Researcher: A binder for this helix-turn-helix transcriptional regulator from Clostridioides has to cover greasy helical surfaces while accommodating the charged side chains among them, which are costly to strip of water.

The target sequence is: MDASQRIKYLRENMSMSQKELSEKANINTSVMNRIESGERAIRDDELIIFAKIFDVSTDYILGLSDTEKLNIDESYEFIDSLNSTDDIKELIKVVLSLDEETRDKMLKIAKVFVTEKNIEHNDN

The starting binder, our first parent sequence, is: SPGLVYELLQGIVDKMERKIKTAKEAKEHLASLEKGLAQAEALHEKLVKAGPAKIKITIAMYNVVTYQGLIFATMDYIKELEKAERAANGEN

Predicted complex (target, then binder):
Amino acid sequence: MDASQRIKYLRENMSMSQKELSEKANINTSVMNRIESGERAIRDDELIIFAKIFDVSTDYILGLSDTEKLNIDESYEFIDSLNSTDDIKELIKVVLSLDEETRDKMLKIAKVFVTEKNIEHNDN
Amino acid sequence: SPGLVYELLQGIVDKMERKIKTAKEAKEHLASLEKGLAQAEALHEKLVKAGPAKIKITIAMYNVVTYQGLIFATMDYIKELEKAERAANGEN
């Protein structure tokens, strides 16, 4: 997903019209439409404005990071809604409490757990 | 702590091994986990296509990875149970 697609995606997820986003960003609506279609490049100052409006990092909009700002209560409600056992839900909650680097290590540990012998304490 | 995540994963596997003692039972459990994986994959794919809830996409991905891990651990346990059953039946 490129930056134009991510801006459109974020706007629609917030149930915001192109007109509403244009007003918040102080950008002409026709220019906004061209930004979202990819017909017009996003300027650095516009990127910063979008990041503030959507409460995400500029790196996320550019596709350099997959991390949104974490809302723990909404995340826990979503985890509780999963069709999974309580043990699995608890594990996911613990994983979300970790920073991104540690979460990446957890994914590696899960893969090792299924393919090779236990190497947990080599990580410390 | 990564150690806590591993302990939780191992705890799930230990509970399975305590409760399930035959290869037949373990294969039935594997089928149940495969159903769980399919449901987890469908939700993850739906969220990716819908797009914006990146944290929900991440949560769904962890659910998929957890099911994948449990499936592989169960397949390994089935091999252990089958080996033990052959030995108990007097096979070499």

Modeller: Every structure and binding effect here is computed, with nothing measured. Mutations always belong to the binder, and the residues they contact belong to the target.

Researcher: Would Lys54 to Met with Lys56 to Tyr help or hurt the interaction?

Modeller: Neither, really, in the prediction. Position 54 trades a backbone hydrogen bond to target Glu68 for packing against Met1, Arg6 and Tyr9. Tyr56 keeps target Phe78 and adds Leu70. The extra contacts bring no clear advantage, so the parent sequence stays.

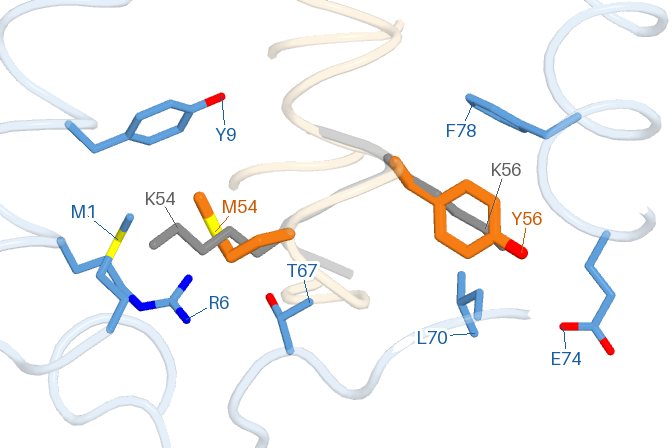
Lys54 to Met and Lys56 to Tyr near target Arg6, Tyr9, Leu70 and Phe78, with the old binder overlaid on the new pose, old side chains gray, new ones orange and target residues blue. The close-ups each come from a single predicted structure, whose polar contacts are dashed; the text follows the consensus of the predictions, so the two can differ.

Researcher: What would you anticipate from Val5 to Phe?

Modeller: A large predicted improvement. In the binder's first helix, valine touches target Val95 and Met106, whereas phenylalanine spans Leu91, Met106 and Ala110. The bigger ring probably fills this hydrophobic patch more completely. This design becomes the parent sequence.

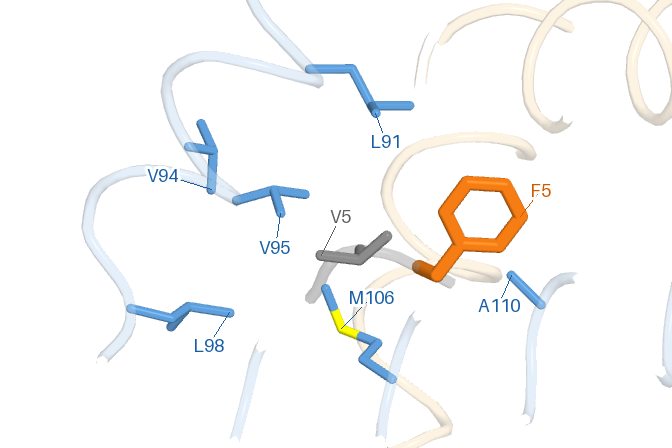
Val5 to Phe among target Leu91, Val95, Met106 and Ala110.

Researcher: If we swap in Gln39 to Val, does the binder hold on any differently?

Modeller: Not really; modelled binding is much as before. This second-helix glutamine only grazes target Asn83. Valine rests against it, but a polar amide presumably offers little hydrophobic reward. Gln39 stays.

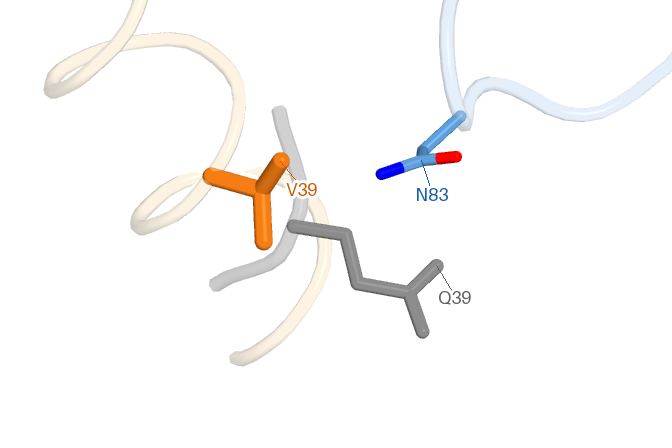
Gln39 to Val beside target Asn83.

Researcher: Would Ile12 to Trp with Leu70 to Gln tighten or loosen the grip?

Modeller: Neither, by the computation. Ile12 lies against target Asp87, Ile88 and Leu91; tryptophan keeps only Asp87, but hydrogen-bonds to it. Binder position 70 touches target Ile88 either way. The new bond may offset lost packing, and neither mutation is kept.

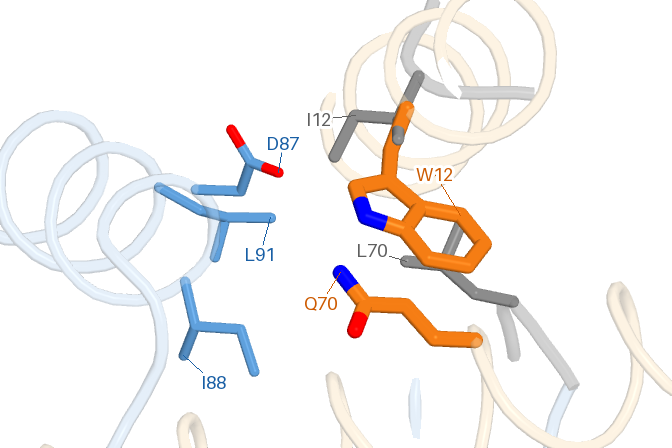
Binder Ile12 to Trp and Leu70 to Gln near target Asp87, Ile88 and Leu91.

Researcher: Estimate whether Ile55 to Gln with Asp76 to Glu improves, impairs or maintains binding.

Modeller: It is predicted to impair it. Both sit in the third helix. Position 55 keeps target Leu70 but loses Leu96. Position 76 gives up a salt bridge to Lys117 and a hydrogen bond to His121, now merely touching the histidine. Either the added polarity or the longer acid could be responsible, and both are dropped.

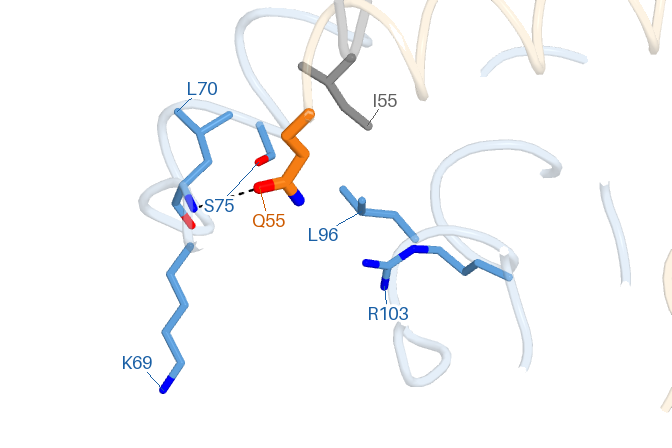
Ile55 to Gln near target Leu70 and Leu96.

Researcher: Would Tyr6 to Phe with Met61 to Glu help or hurt?

Modeller: Help, the prediction says. Phe6 keeps target Phe113 and also reaches Ile109. Met61 lies against Leu107 and Lys111; glutamate retains the leucine contact and forms a salt bridge with the lysine. Charge pairing is a plausible contributor, though the two effects cannot be separated. Both mutations enter the parent sequence.

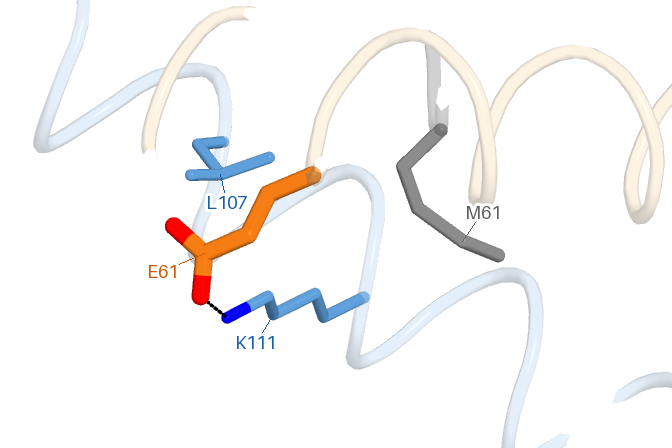
Met61 to Glu beside target Leu107 and Lys111.

Researcher: What would you expect from Pro52 to Ala with Glu61 to Asp?

Modeller: An improvement in computed binding. The loop proline skims target Met14, Ile53, Phe54 and Asp55, while alanine has no lasting contact. Asp61 keeps glutamate's Leu107 packing and Lys111 salt bridge, and binder Lys56 loses a bridge to Asp55. These contacts do not explain the gain, but both mutations carry forward.

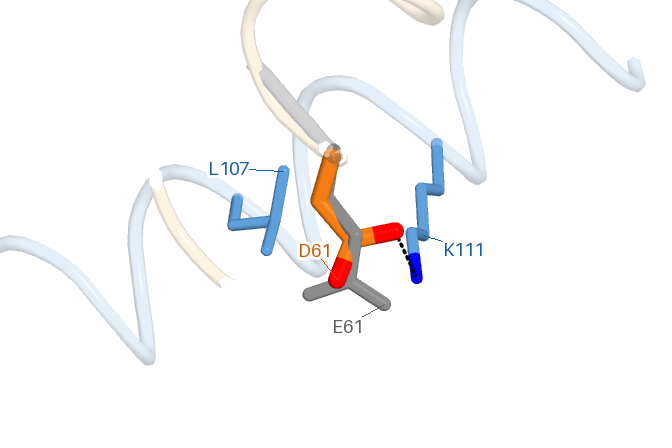
Glu61 to Asp beside target Leu107 and Lys111.

Researcher: With Lys15 to Arg and Lys54 to Ala, does the binder hold on differently?

Modeller: Not really, as modelled. Arginine preserves the salt bridge to target Asp87. Lys54, which in this parent sequence pairs with Glu100 and Asp104, gives way to an alanine touching Thr67. Those bridges may be worth little in competition with water. Both lysines stay.

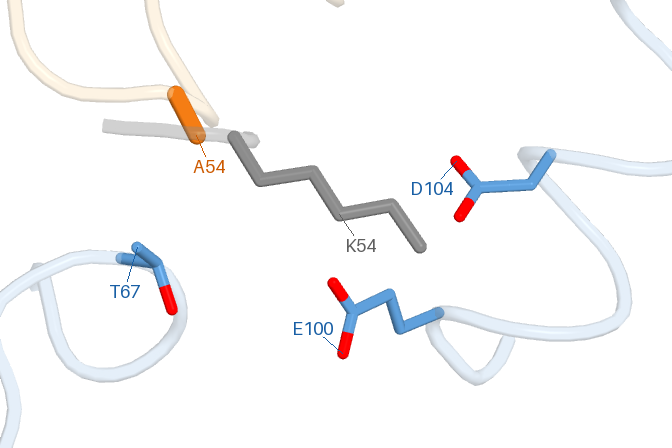
Lys54 to Ala with target Thr67, Glu100 and Asp104.

Researcher: Would Leu8 to Tyr with Lys15 to Arg tighten or loosen the grip?

Modeller: Neither is expected. Tyrosine meets target Leu91 and Val94 just as leucine does, and arginine again pairs with Asp87. The larger side chains seem to do the same jobs, so the parent sequence stands.

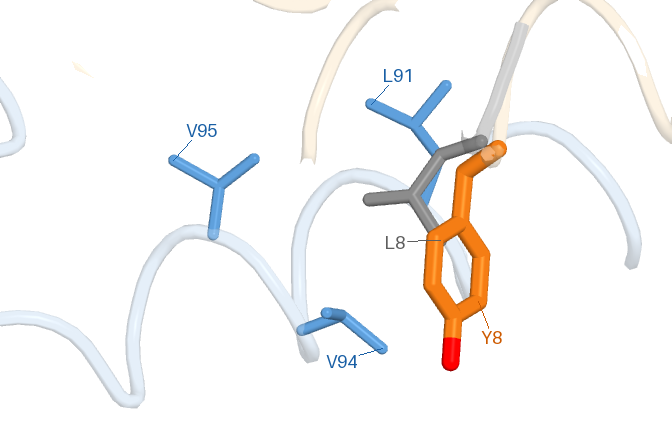
Leu8 to Tyr near target Leu91, Val94 and Val95.

Researcher: What is your estimate for Phe5 to Arg with Phe72 to Ile?

Modeller: It greatly impairs predicted binding. Arg5 keeps only target Ala110, losing Leu91 and Met106, and its charge probably suits that greasy patch poorly. In the third helix, position 72 shifts from Lys117, Asn118 and His121 to Val114 and Lys117, while binder Asp76 loses its salt bridge. Either mutation could dominate, and neither is kept.

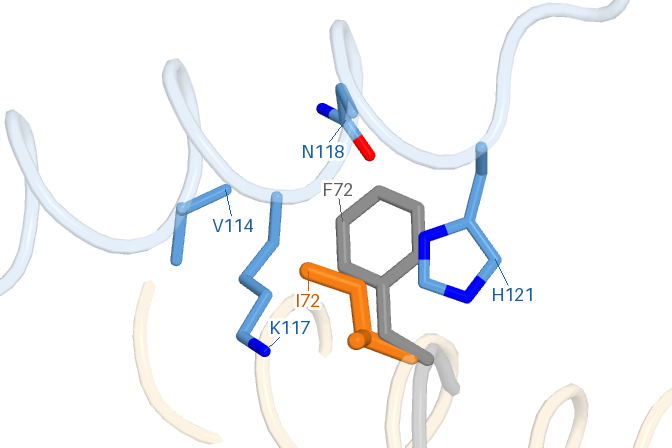
Phe72 to Ile among target Val114, Lys117, Asn118 and His121.

Researcher: Would Lys54 to Ser with Met75 to Ile help or hurt?

Modeller: Neither, in the computed outcome. Serine replaces the bridges to target Glu100 and Asp104 with a backbone hydrogen bond to Asp66, and position 75 still touches His121. Position 54 again appears tolerant, and the parent sequence is unchanged.

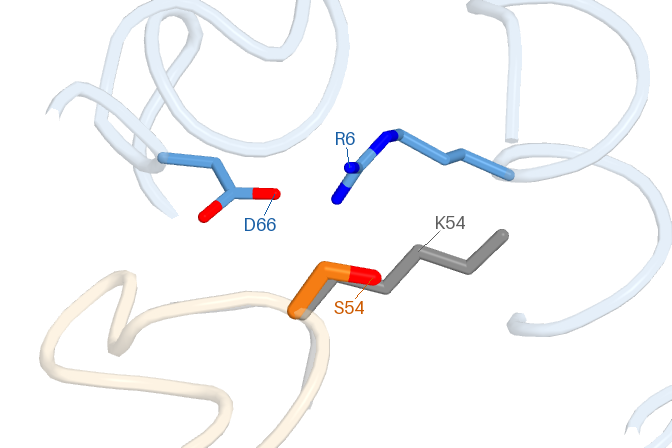
Lys54 to Ser near target Arg6 and Asp66, with the old binder overlaid on the new pose.

Researcher: What outcome would you anticipate from Asp61 to Phe with Phe72 to Ile?

Modeller: A steep predicted decline. Phe61 touches target Leu107 and Lys111 but cannot form the salt bridge. Ile72 keeps Lys117 and loses Asn118 and His121, while binder Asp76 loses its bonds to Lys117 and His121. Lost charge pairing and lost ring packing may both matter. The design is set aside.

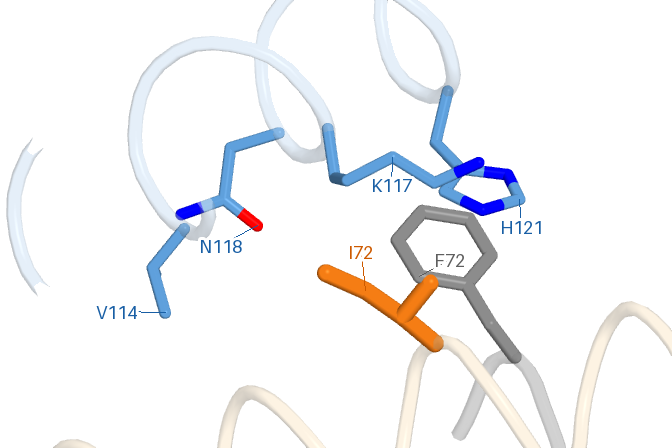
Phe72 to Ile facing target Val114, Lys117, Asn118 and His121.

Researcher: If we swap in Tyr62 to Met and Asn63 to Val, does the hold change?

Modeller: Yes, the modelled hold weakens. In the third helix, Tyr62 nestles against target Val95, Met106 and Leu107 and hydrogen-bonds to the backbone of Arg103 and Leu107. Methionine only touches Ile92 and Val95. Val63 keeps Ile92 but loses asparagine's hydrogen bond to Ser84. Greasy replacements apparently cannot cover these polar roles, so both original residues remain.

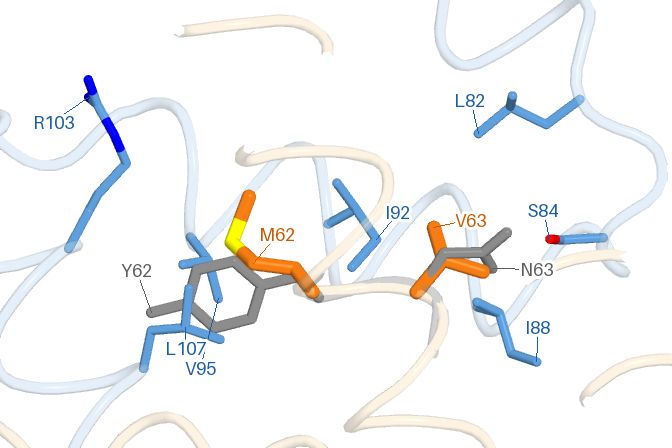
Tyr62 to Met and Asn63 to Val among target Ser84, Ile92, Val95, Arg103 and Leu107.

Researcher: Would Pro2 to Ser with Tyr67 to Ile tighten or loosen the grip?

Modeller: Neither, by prediction. Loop position 2 still meets target Ile109. Ile67 only brushes Ser84 and Ile88, where tyrosine packs properly, suggesting that this ring is dispensable. Neither mutation carries forward.

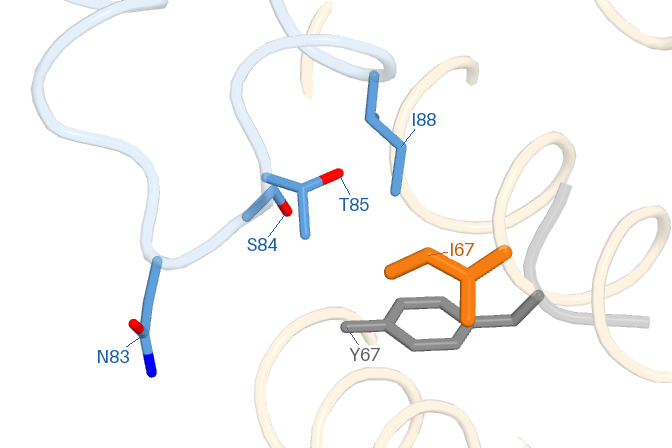
Tyr67 to Ile near target Ser84 and Ile88.

Researcher: Does Lys56 to Trp improve, impair or maintain binding?

Modeller: It is expected to maintain it. Tryptophan keeps target Leu70 and Phe78 and adds Glu74 and Ser75. Those additions are polar, so covering them may earn little. Lys56 stays.

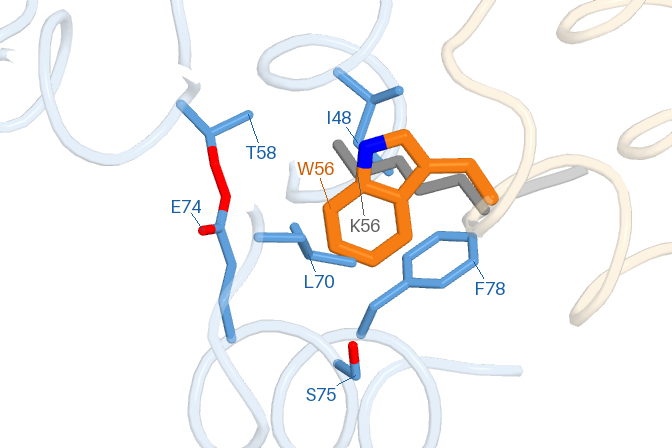
Lys56 to Trp near target Leu70, Glu74, Ser75 and Phe78, with the old binder overlaid on the new pose.

Researcher: Would Phe5 to Glu help or hurt?

Modeller: Hurt, in the prediction. Glutamate retains target Leu91 but loses Met106 and Ala110, and binder Tyr62 also loses Met106. As a lone mutation, it supports the inference that this patch prefers a large nonpolar side chain. Phe5 stays.

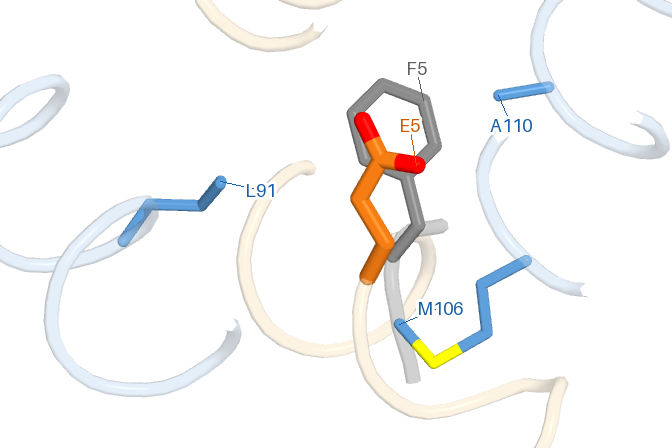
Phe5 to Glu among target Leu91, Met106 and Ala110.

Researcher: What would you anticipate from Leu8 to Gln with Leu43 to Phe?

Modeller: Essentially no change in computed binding. Gln8 still lies against target Leu91 and Val94. In the second helix, Phe43 settles onto Phe78 and Leu82, which leucine scarcely reaches. Both positions may be tolerant, or a gain may cancel a loss. The parent sequence stands.

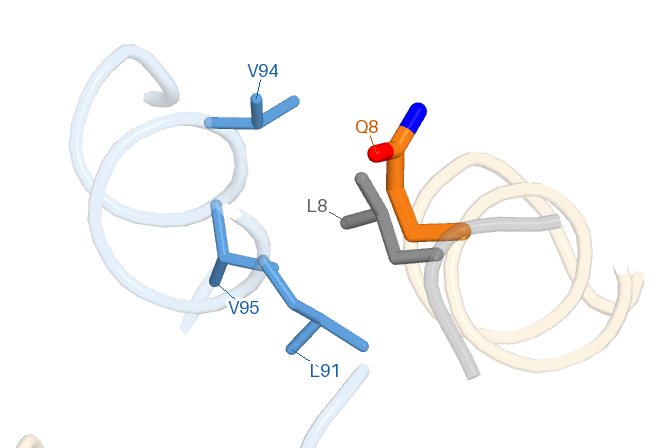
Leu8 to Gln near target Leu91, Val94 and Val95.

Researcher: With Phe6 to Leu and Gly36 to Asn, is the hold any different?

Modeller: Not really; the prediction is about the same. Leu6 keeps target Phe113 but loses Ile109, so an aromatic ring seems optional there. Position 36, in the second helix, has no stable target contact with either residue. Neither mutation is adopted.

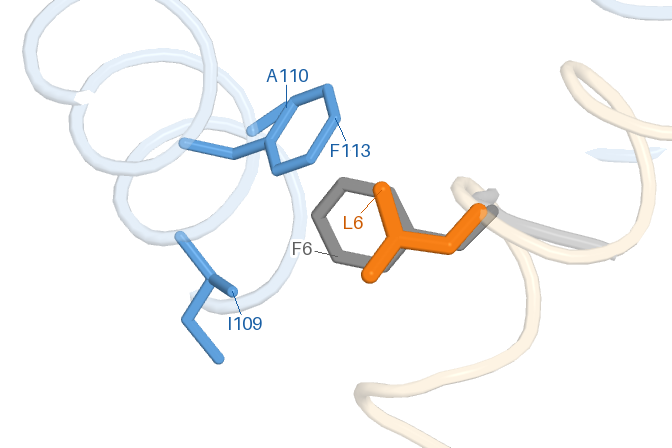
Phe6 to Leu near target Ile109, Ala110 and Phe113.

Researcher: Would Tyr62 to Pro with Phe72 to Ser tighten or loosen the grip?

Modeller: Loosen it greatly, as modelled. Pro62 keeps target Val95 and Leu107 but loses Met106 and tyrosine's hydrogen bonds, and proline may also strain the helix. Ser72 exchanges the ring's packing against Lys117, Asn118 and His121 for a backbone hydrogen bond to His121. The cost cannot be divided between the mutations, and both are dropped.

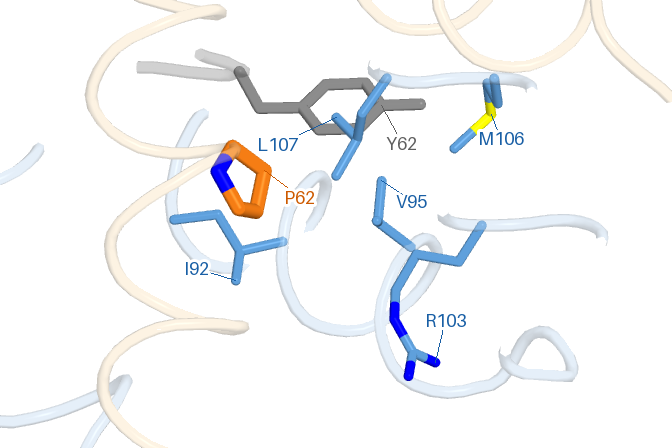
Tyr62 to Pro among target Val95, Arg103, Met106 and Leu107.

Researcher: Which design comes out best overall?

Modeller: The one carrying Val5 to Phe, Tyr6 to Phe, Pro52 to Ala and Met61 to Asp. It is predicted to bind far better than the start, with a confidently modelled interface.

Its sequence is: SPGLFFELLQGIVDKMERKIKTAKEAKEHLASLEKGLAQAEALHEKLVKAGAAKIKITIADYNVVTYQGLIFATMDYIKELEKAERAANGEN

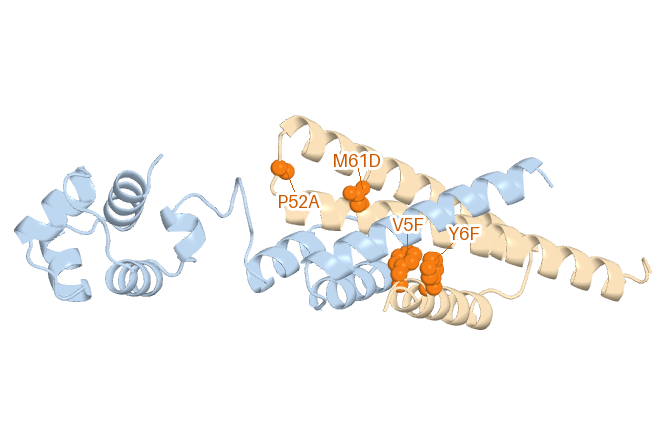
The whole final complex, with the target pale blue, the binder pale orange and side chains that differ from the start as orange spheres.

Researcher: What does this target want from a binder?

Modeller: The predictions favor hydrophobic packing from the first and third helices, supported by well-placed polar groups. The clearest preference is phenylalanine at binder position 5, against target Leu91, Met106 and Ala110. Binder Ile59 also sits among hydrophobic residues, including target Phe78 and Leu96, though no design varies it.

Paired mutations give less certain support to an acid at 61 for target Lys111, Tyr62 for packing and hydrogen bonds to the target backbone, and Asn63 for Ser84. They likewise favor Ile55 against Leu96, and Phe72 and Asp76 beside Lys117 and His121.

Binder positions 8, 39, 54, 56 and 67 appear more forgiving, and extra contacts there do not by themselves improve predicted binding. The predictions argue against a charge at position 5 and, more tentatively, against losing the acid at 61, shrinking the ring at 72, removing the hydrogen-bonding groups at 62 and 63, or putting proline within the third helix.